A nanobody against MutS, edit by edit

The binder covers a strand near the start of the target sequence, the loops at either end of it, and one face of a neighbouring helix. The target is the DNA mismatch repair protein MutS from Bacteroidota, possibly a single domain of it, and the binder is a nanobody.

Target sequence: MSKLILDLHPIYNQTKNIDKSLTEIIDDAISKKIKLVEIIPGKGSGQLKKKVIRFLQQPSIKSKYHRIEKDSDNFGKLYVHFKF

Starting nanobody: QVQLVESGGGSVQAGGSLRLSCAASGNISSIRTMGWFRQAPGKEREGVAALLTVYGTTYYADSVKGRFTVSLDNAKNTVYLQMNSLKPEDTALYYCAAIAGKGNYLTLDDDVYDYWGQGTQVTVSA

Structure prediction before any mutation:
């Protein structure tokens, strides 16, 4: 199963770098026809996860993918699904 | 533009250890991700471990977690795979691979990797 993984732990407090990384991984998934992107927001109060969801909900970004899946467990991961 | 050369393969008994090396040369500043893959006879090539060169973050296949460790020596432009508690099912031809370009993500999908070494054989006997 093809998957790209973005681990935000190293950049959790770098808003511009987070936005850039999210844009790049989504564009690369489309270019390489990868059906799944996994985003690991890291430890915290869940604020980074909410920020990532808000970023993904922007109309220009939302049009690029099929749907978002939240991890059903307490791990805090996000999955972005693509259709090609 | 990027050359990758694996070394350190060999034969060991189950429970033993080996350390593989992958020396990178050429346009190495373009490399964002290094990965280790393996292919056993009659099986598809599978991802083993990946390392993001900028931050040193790693990702492992479930079958090797806790036994294998990937690491980077920036001074030597060399990535290592430390393989402990080896099992006969770890027997395979091991490949080093790299992704060039933008991005700071990991993957064990071999289709994403741009550059490949020729492989080094690891044989684990019962």
């Amino acid at each position: 199963m093809s998957k790209l993984i973005l681990d935000l732990h190293p950049i959790y407090n770098q808003t511009k770098n987070i936005d850039k990384s999210l844009t790049e991984i989504i564009d690369d998934a489309i270019s390489k026809k990868i059906k799944l992107v996994e985003i690991i927001p890291g430890k915290g109060s869940g604020q980074l996860k909410k920020k990532v969801i808000r970023f993904l909900q922007q109309p220009s970004i939302k049009s690029k993918y099929h749907r978002i899946e939240k991890d059903s467990d307490n791990f805090g991961k996000l999955y972005v699904h693509f259709k090609f | 533009q990027v050359q990758l050369v694996e070394s350190g393969g060999g034969s060991v008994q189950a429970g033993g250890s080996l350390r593989l090396s992958c020396a990178a040369s050429g346009n190495i500043s373009s490399i964002r991700t290094m990965g280790w893959f393996r292919q056993a006879p009659g099986k598809e090539r599978e991802g083993v471990a990946a390392l993001l060169t900028v931050y040193g973050t790693t990702y492992y296949a479930d079958s090797v977690k806790g036994r294998f460790t990937v690491s980077l020596d920036n001074a030597k432009n060399t990535v290592y795979l430390q393989m402990n508690s080896l099992k006969p099912e770890d027997t395979a031809l091991y490949y080093c691979a790299a992704i060039a370009g933008k991005g700071n993500y990991l993957t064990l999908d071999d289709d994403v990797y741009d550059y490949w070494g020729q492989g080094t054989q690891v044989t684990v006997s019962a």

All structures and binding effects here are model predictions, and experiments might show otherwise. Numbering runs sequentially along each chain, without an antibody scheme. Edits are always to the binder, and each round is compared with the working design, the best so far.

1. Suppose we change tyrosine 59 to glutamate, asparagine 104 to aspartate and leucine 106 to arginine. Tyr59 in CDR2 hydrogen-bonds to target Lys3 and rests on Ile5; in CDR3, Asn104 bonds to target Ser21, and Leu106 pairs backbones with target Ile5. What happens to binding? It is predicted to weaken. Arg106 keeps the pairing and forms a salt bridge with target Asp7, and binder Asp114 forms one with target Lys32. But the side-chain bonds to target Lys3, Ser21 and Asn17 (this last from binder Tyr55) disappear, probably outweighing the gains.

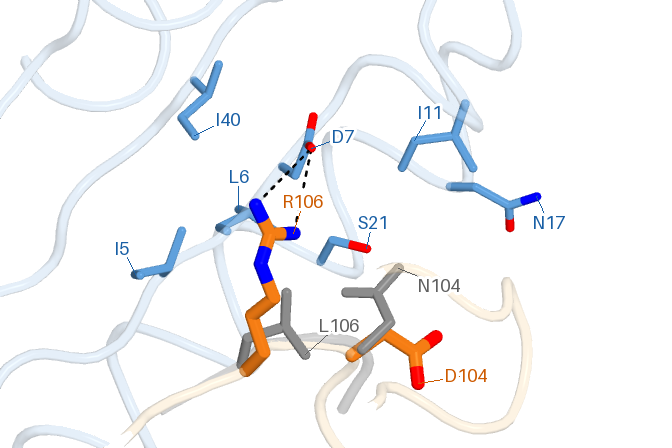
Leucine 106 to arginine and asparagine 104 to aspartate near target Ile5, Asp7 and Ser21, with old side chains gray, new ones orange and the target blue. In every panel, a dashed line is a polar contact in that particular model; the text goes by what most predictions agree on, which may be fewer bonds.

2. Do tyrosine 55 to glutamate, threonine 107 to serine and aspartate 114 to glutamate compromise binding? Tyr55 lies against target Pro10 and Ile11 and bonds to Asn17, Thr107 bonds to target Lys3's backbone and contacts Leu4, and Asp114 grazes target Lys32. Yes, predicted binding suffers badly. Ser107 keeps the bond but loses target Leu4, Glu55 only brushes target Pro10, and Glu114 has no steady partner. Lost nonpolar contact is a plausible cause.

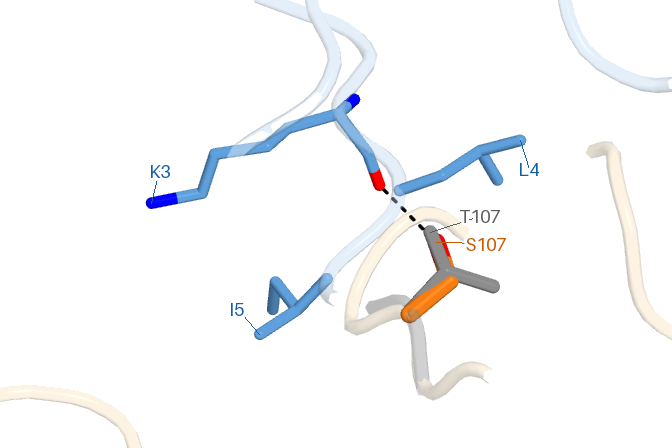
Threonine 107 to serine beside target Lys3, Leu4 and Ile5.

3. What do leucine 106 to serine, threonine 107 to phenylalanine and aspartate 109 to asparagine do to affinity? The first two hold the target strand's backbone, and Asp109 bonds to target Ser2. They sharply reduce predicted affinity, leaving no reliable placement. Phenylalanine may be too bulky beside the strand.

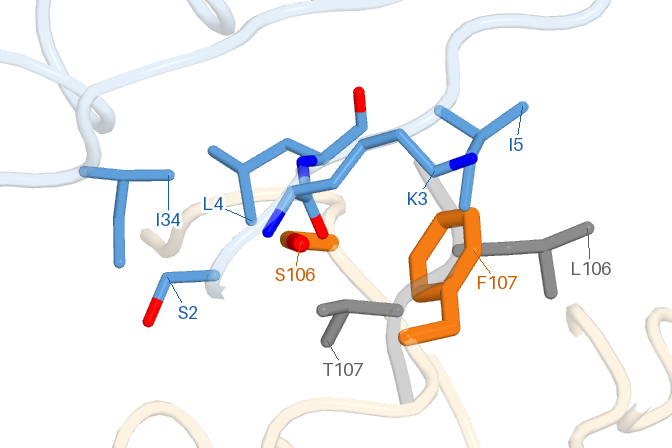
Threonine 107 to phenylalanine and leucine 106 to serine, laid onto the earlier pose near target Lys3 and Ile5.

4. Determine whether binding rises after lysine 102 to tyrosine, asparagine 104 to alanine and tyrosine 105 to phenylalanine. Lys102 skims target Glu24 and Asp28, Asn104 bonds to target Ser21, and Tyr105 nestles against target Leu4, Ile25 and Asp28, bonding to the last. No, predicted binding falls steeply, and the pose is uncertain. Phenylalanine lacks the hydroxyl that suits target Asp28, though the other edits may contribute.

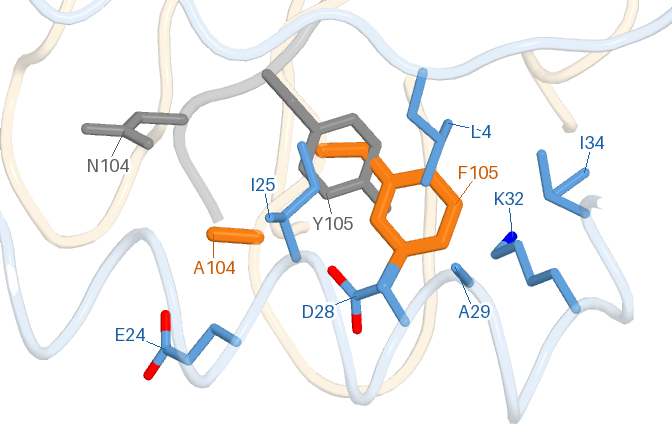
Tyrosine 105 to phenylalanine and asparagine 104 to alanine near target Leu4, Ile25 and Asp28.

5. Does the variant with threonine 53 to valine, threonine 57 to serine and alanine 100 to valine hold on more tightly? Of these, only Thr57 steadily touches the target, at Pro10. Seemingly yes: predicted binding improves, and this becomes the working design. Neither valine makes steady contact, Ser57 just grazes target Asp7 and Pro10, and binder Tyr55 loses its bond to target Asn17. The contacts do not explain the gain; the valines might steady the loops.

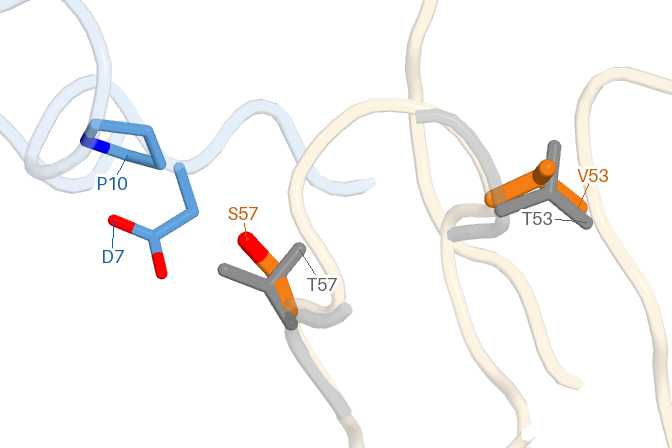
Threonine 57 to serine and threonine 53 to valine, with target Asp7 and Pro10.

6. What is the effect of tyrosine 55 to glutamate, tyrosine 59 to arginine and tyrosine 105 to glutamine? These tyrosines cover target Pro10 and Ile11, Lys3 and Ile5, and Leu4, Ile25 and Asp28, respectively. Strongly negative, by prediction, with no dependable pose. Flexible polar chains probably replace rings poorly on these largely nonpolar patches.

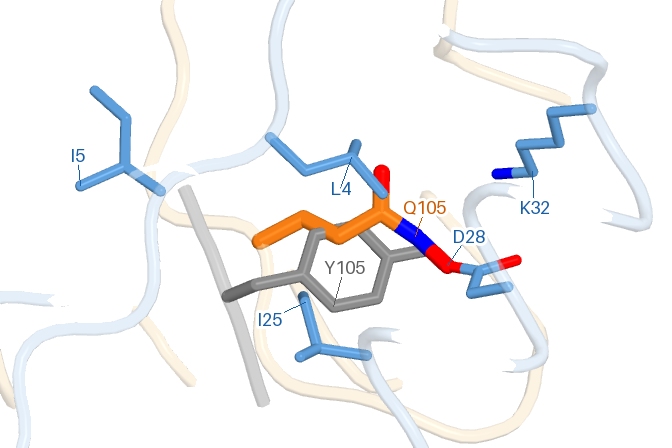
Tyrosine 105 to glutamine near target Leu4, Ile25 and Asp28.

7. Suppose we change tyrosine 55 to isoleucine, glycine 103 to glutamate and leucine 106 to aspartate. Tyr55 covers target Pro10 and Ile11, Gly103 skims target Glu24, and Leu106 pairs with target Ile5. What happens? Binding is expected to weaken greatly, and the model cannot settle on a pose. The new acids could be repelled by target Glu24 and Asp7.

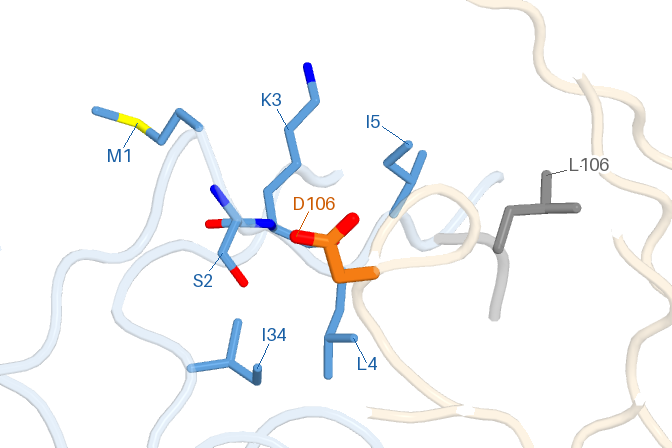
Leucine 106 to aspartate, laid onto the earlier pose beside target Leu4 and Ile5.

8. Tell me if serine 57 to histidine, glycine 103 to alanine and asparagine 104 to leucine compromise binding. All touch lightly: Ser57 at target Asp7 and Pro10, Gly103 at target Glu24, and Asn104 now at target Leu6 and Glu24. Yes, severely in the prediction, and no trustworthy pose emerges. Such slight contacts explain little, but CDR3 may need glycine's backbone freedom.

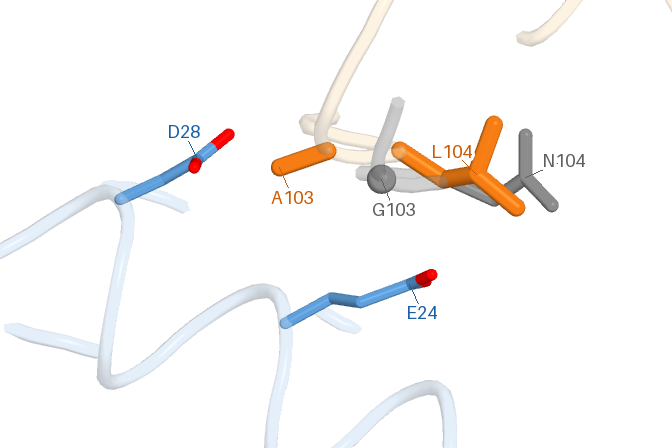
Asparagine 104 to leucine and glycine 103 to alanine, laid onto the earlier pose near target Glu24 and Asp28.

9. What do tyrosine 55 to serine, glycine 103 to serine and valine 112 to arginine do to affinity? Tyr55 covers target Pro10 and Ile11, and Gly103 skims target Glu24. Val112 sits against target Leu4, Lys32 and Ile34, with a backbone bond to Lys32. Computed affinity drops steeply, and placement is uncertain. Serine cannot cover what a ring does, and arginine may repel target Lys32.

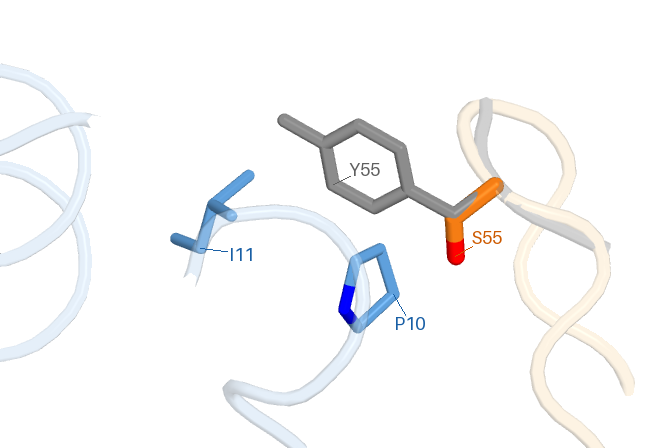
Tyrosine 55 to serine, laid onto the earlier pose by target Pro10 and Ile11.

10. Does binding rise after serine 57 to arginine, glycine 103 to threonine and threonine 107 to valine? Ser57 brushes target Asp7 and Pro10, Gly103 brushes target Glu24, and Thr107 holds target Lys3 and Leu4. No, it is predicted to fall far, without a credible pose. Valine keeps threonine's shape but lacks its hydroxyl, which may matter alongside the lost glycine.

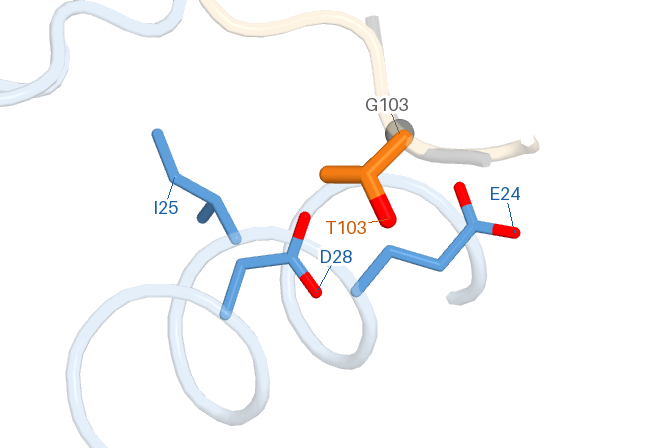
Glycine 103 to threonine, laid onto the earlier pose near target Glu24, Ile25 and Asp28.

11. Does the variant with leucine 106 to tryptophan, threonine 107 to tryptophan and valine 112 to methionine grip more tightly? The old residues line target Lys3 through Ile5, with Val112 also reaching target Lys32 and Ile34. Seemingly not; its modelled grip loosens greatly, and its position is unclear. Three larger side chains probably crowd the strand.

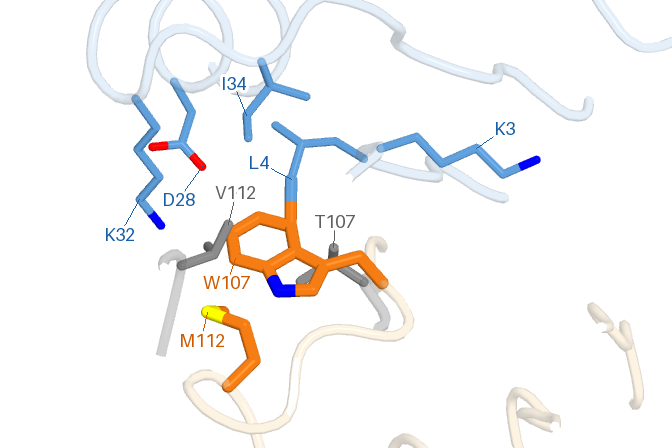
Threonine 107 to tryptophan and valine 112 to methionine near target Leu4, Lys32 and Ile34.

12. What is the effect of tyrosine 55 to leucine, serine 57 to histidine and valine 112 to glutamine? Tyr55 and Ser57 flank target Pro10, while Val112 meets target Leu4, Lys32 and Ile34. Negative, and heavily so in the model, which finds no convincing pose. Leucine lacks a flat face for the proline, and glutamine likely suits valine's nonpolar niche poorly.

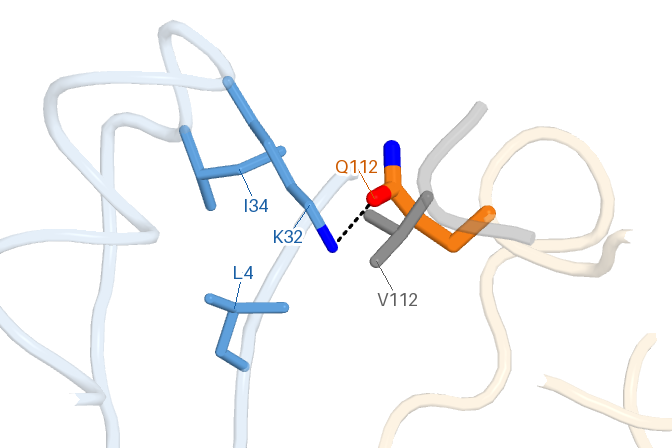
Valine 112 to glutamine beside target Leu4, Lys32 and Ile34.

13. Suppose we change glycine 103 to phenylalanine, tyrosine 105 to threonine and aspartate 109 to serine. These touch, in turn, target Glu24, the patch of Leu4, Ile25 and Asp28, and Ser2. What follows? Binding is predicted to weaken drastically, with the pose unresolved. Threonine is probably too short to span strand and helix as tyrosine does.

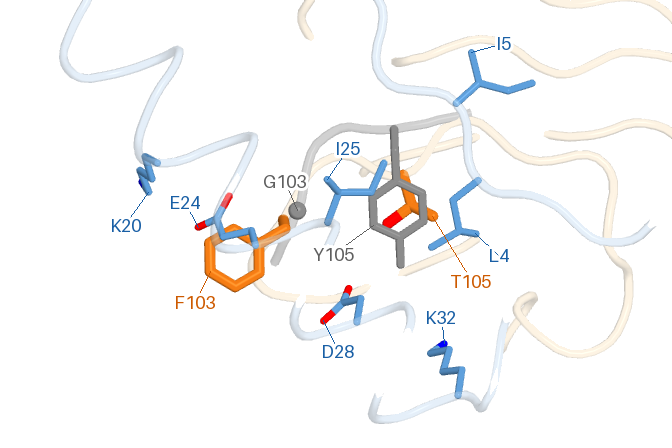
Tyrosine 105 to threonine and glycine 103 to phenylalanine, laid onto the earlier pose near target Leu4, Glu24 and Asp28.

14. Do serine 57 to methionine, aspartate 109 to threonine and valine 112 to glutamine compromise binding? Ser57 grazes target Asp7 and Pro10, Asp109 bonds to target Ser2, and Val112 contacts target Leu4, Lys32 and Ile34. Yes, predicted binding is far weaker. Met57 settles against target Leu6, Asp7 and Pro10, but Thr109 loses the bond and Gln112 retains only glancing contact. Binder Tyr105 also loses its bond to target Asp28, Tyr55 leaves target Pro10, and Thr107 leaves target Leu4. The new packing apparently cannot repay these losses.

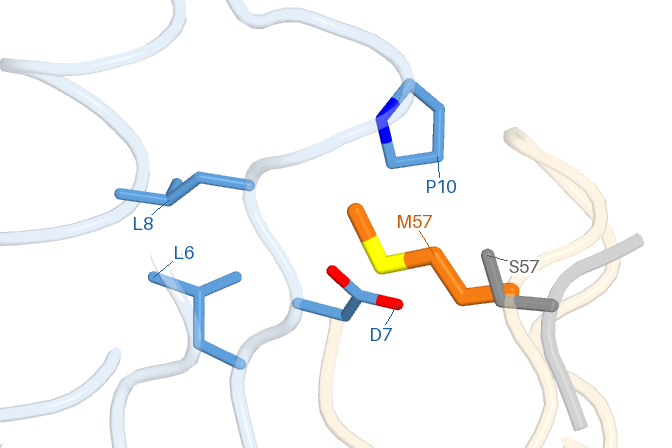
Serine 57 to methionine near target Leu6, Asp7 and Pro10.

15. What do glycine 103 to tyrosine, threonine 107 to leucine and aspartate 109 to leucine do to affinity? Gly103 skims target Glu24, while Thr107 and Asp109 bond to target Lys3 and Ser2. They greatly reduce expected affinity, and no firm pose appears. Leucine side chains cannot hydrogen-bond, which may release this end of the strand.

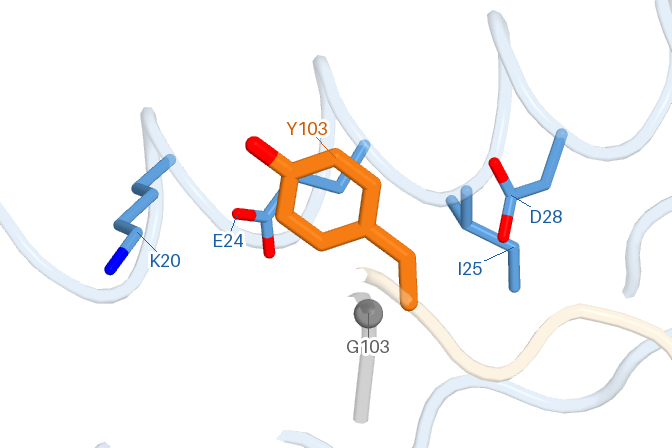
Glycine 103 to tyrosine, laid onto the earlier pose near target Lys20, Glu24 and Asp28.

16. Determine whether binding rises after leucine 52 to valine, valine 54 to lysine and aspartate 110 to glutamate. The first two lie in CDR2 and the third in CDR3, none steadily touching the target. Yes, predicted binding rises, and these edits join the working design. The new residues make no steady contact either, so any benefit is presumably indirect, perhaps through loop shape.

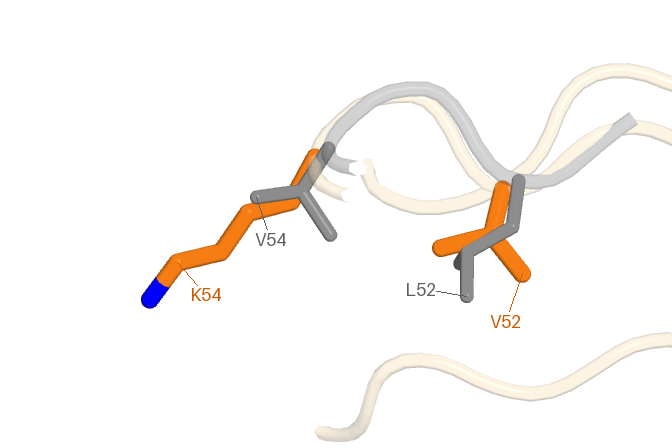
Leucine 52 to valine and valine 54 to lysine, with no target residue close enough to draw.

17. Does the variant with tyrosine 55 to leucine, tyrosine 105 to valine and leucine 106 to isoleucine hold on more tightly? Tyr55 covers target Pro10 and Ile11, Tyr105 spans target Leu4, Ile25 and Asp28, and Leu106 pairs with target Ile5. Seemingly not; its predicted grip is far looser and its pose doubtful. Nonpolar character alone probably cannot replace the tyrosines' reach.

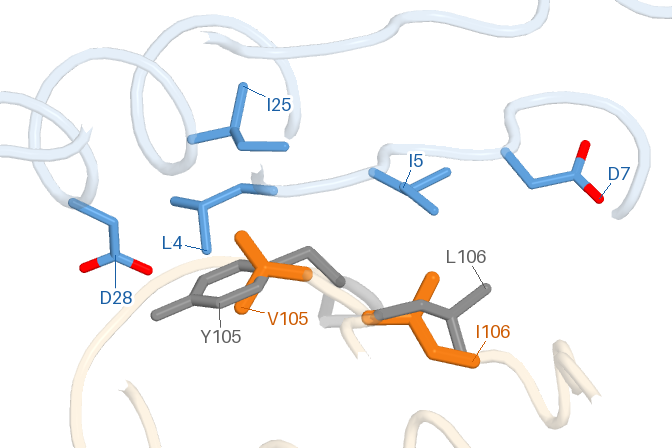
Tyrosine 105 to valine and leucine 106 to isoleucine near target Leu4, Ile5 and Asp28.

The best design is the one from round 16, which also carries the edits of round 5. Its interface is confidently modelled, and its predicted binding is far better than the start's.

Final nanobody: QVQLVESGGGSVQAGGSLRLSCAASGNISSIRTMGWFRQAPGKEREGVAALVVKYGSTYYADSVKGRFTVSLDNAKNTVYLQMNSLKPEDTALYYCAAIVGKGNYLTLDEDVYDYWGQGTQVTVSA

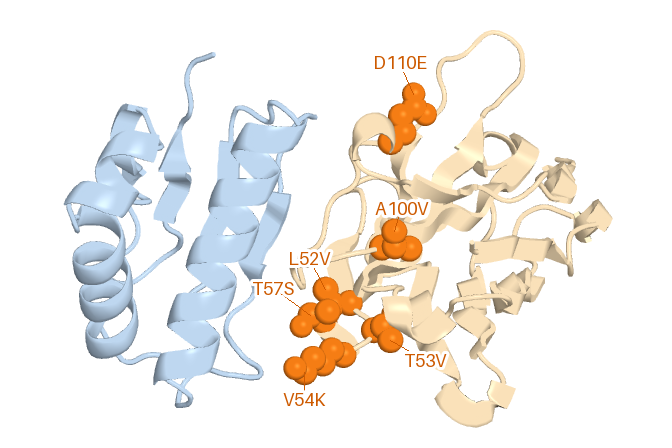
The final complex, target pale blue and binder pale orange, with side chains that differ from the start as orange spheres.

What does this target want? Since edits always came in threes, preferences at single positions are inferences. The predictions favor a CDR3 that follows the target strand: Leu106 pairing backbones with target Ile5, Thr107 offering a hydroxyl to target Lys3's backbone and a methyl to Leu4, and Asp109 bonding to target Ser2. Toward the helix, they favor Tyr105, with its ring on target Leu4 and Ile25 and its hydroxyl for Asp28. Compact, nonpolar Val112 fits against target Leu4, Lys32 and Ile34, and acidic Asp114 pairs with target Lys32. In CDR2, they favor Tyr55 over target Pro10 and Ile11, Tyr59 at target Lys3 and Ile5, and a small Ser57 by target Asp7.

The predictions argue against replacing these tyrosines, putting any side chain on binder Gly103, crowding the strand, or trading existing hydrogen bonds for new salt bridges or packing. Both predicted gains come from rounds that edit residues with little or no target contact, or shrink one slightly, and leave the main contact residues in place.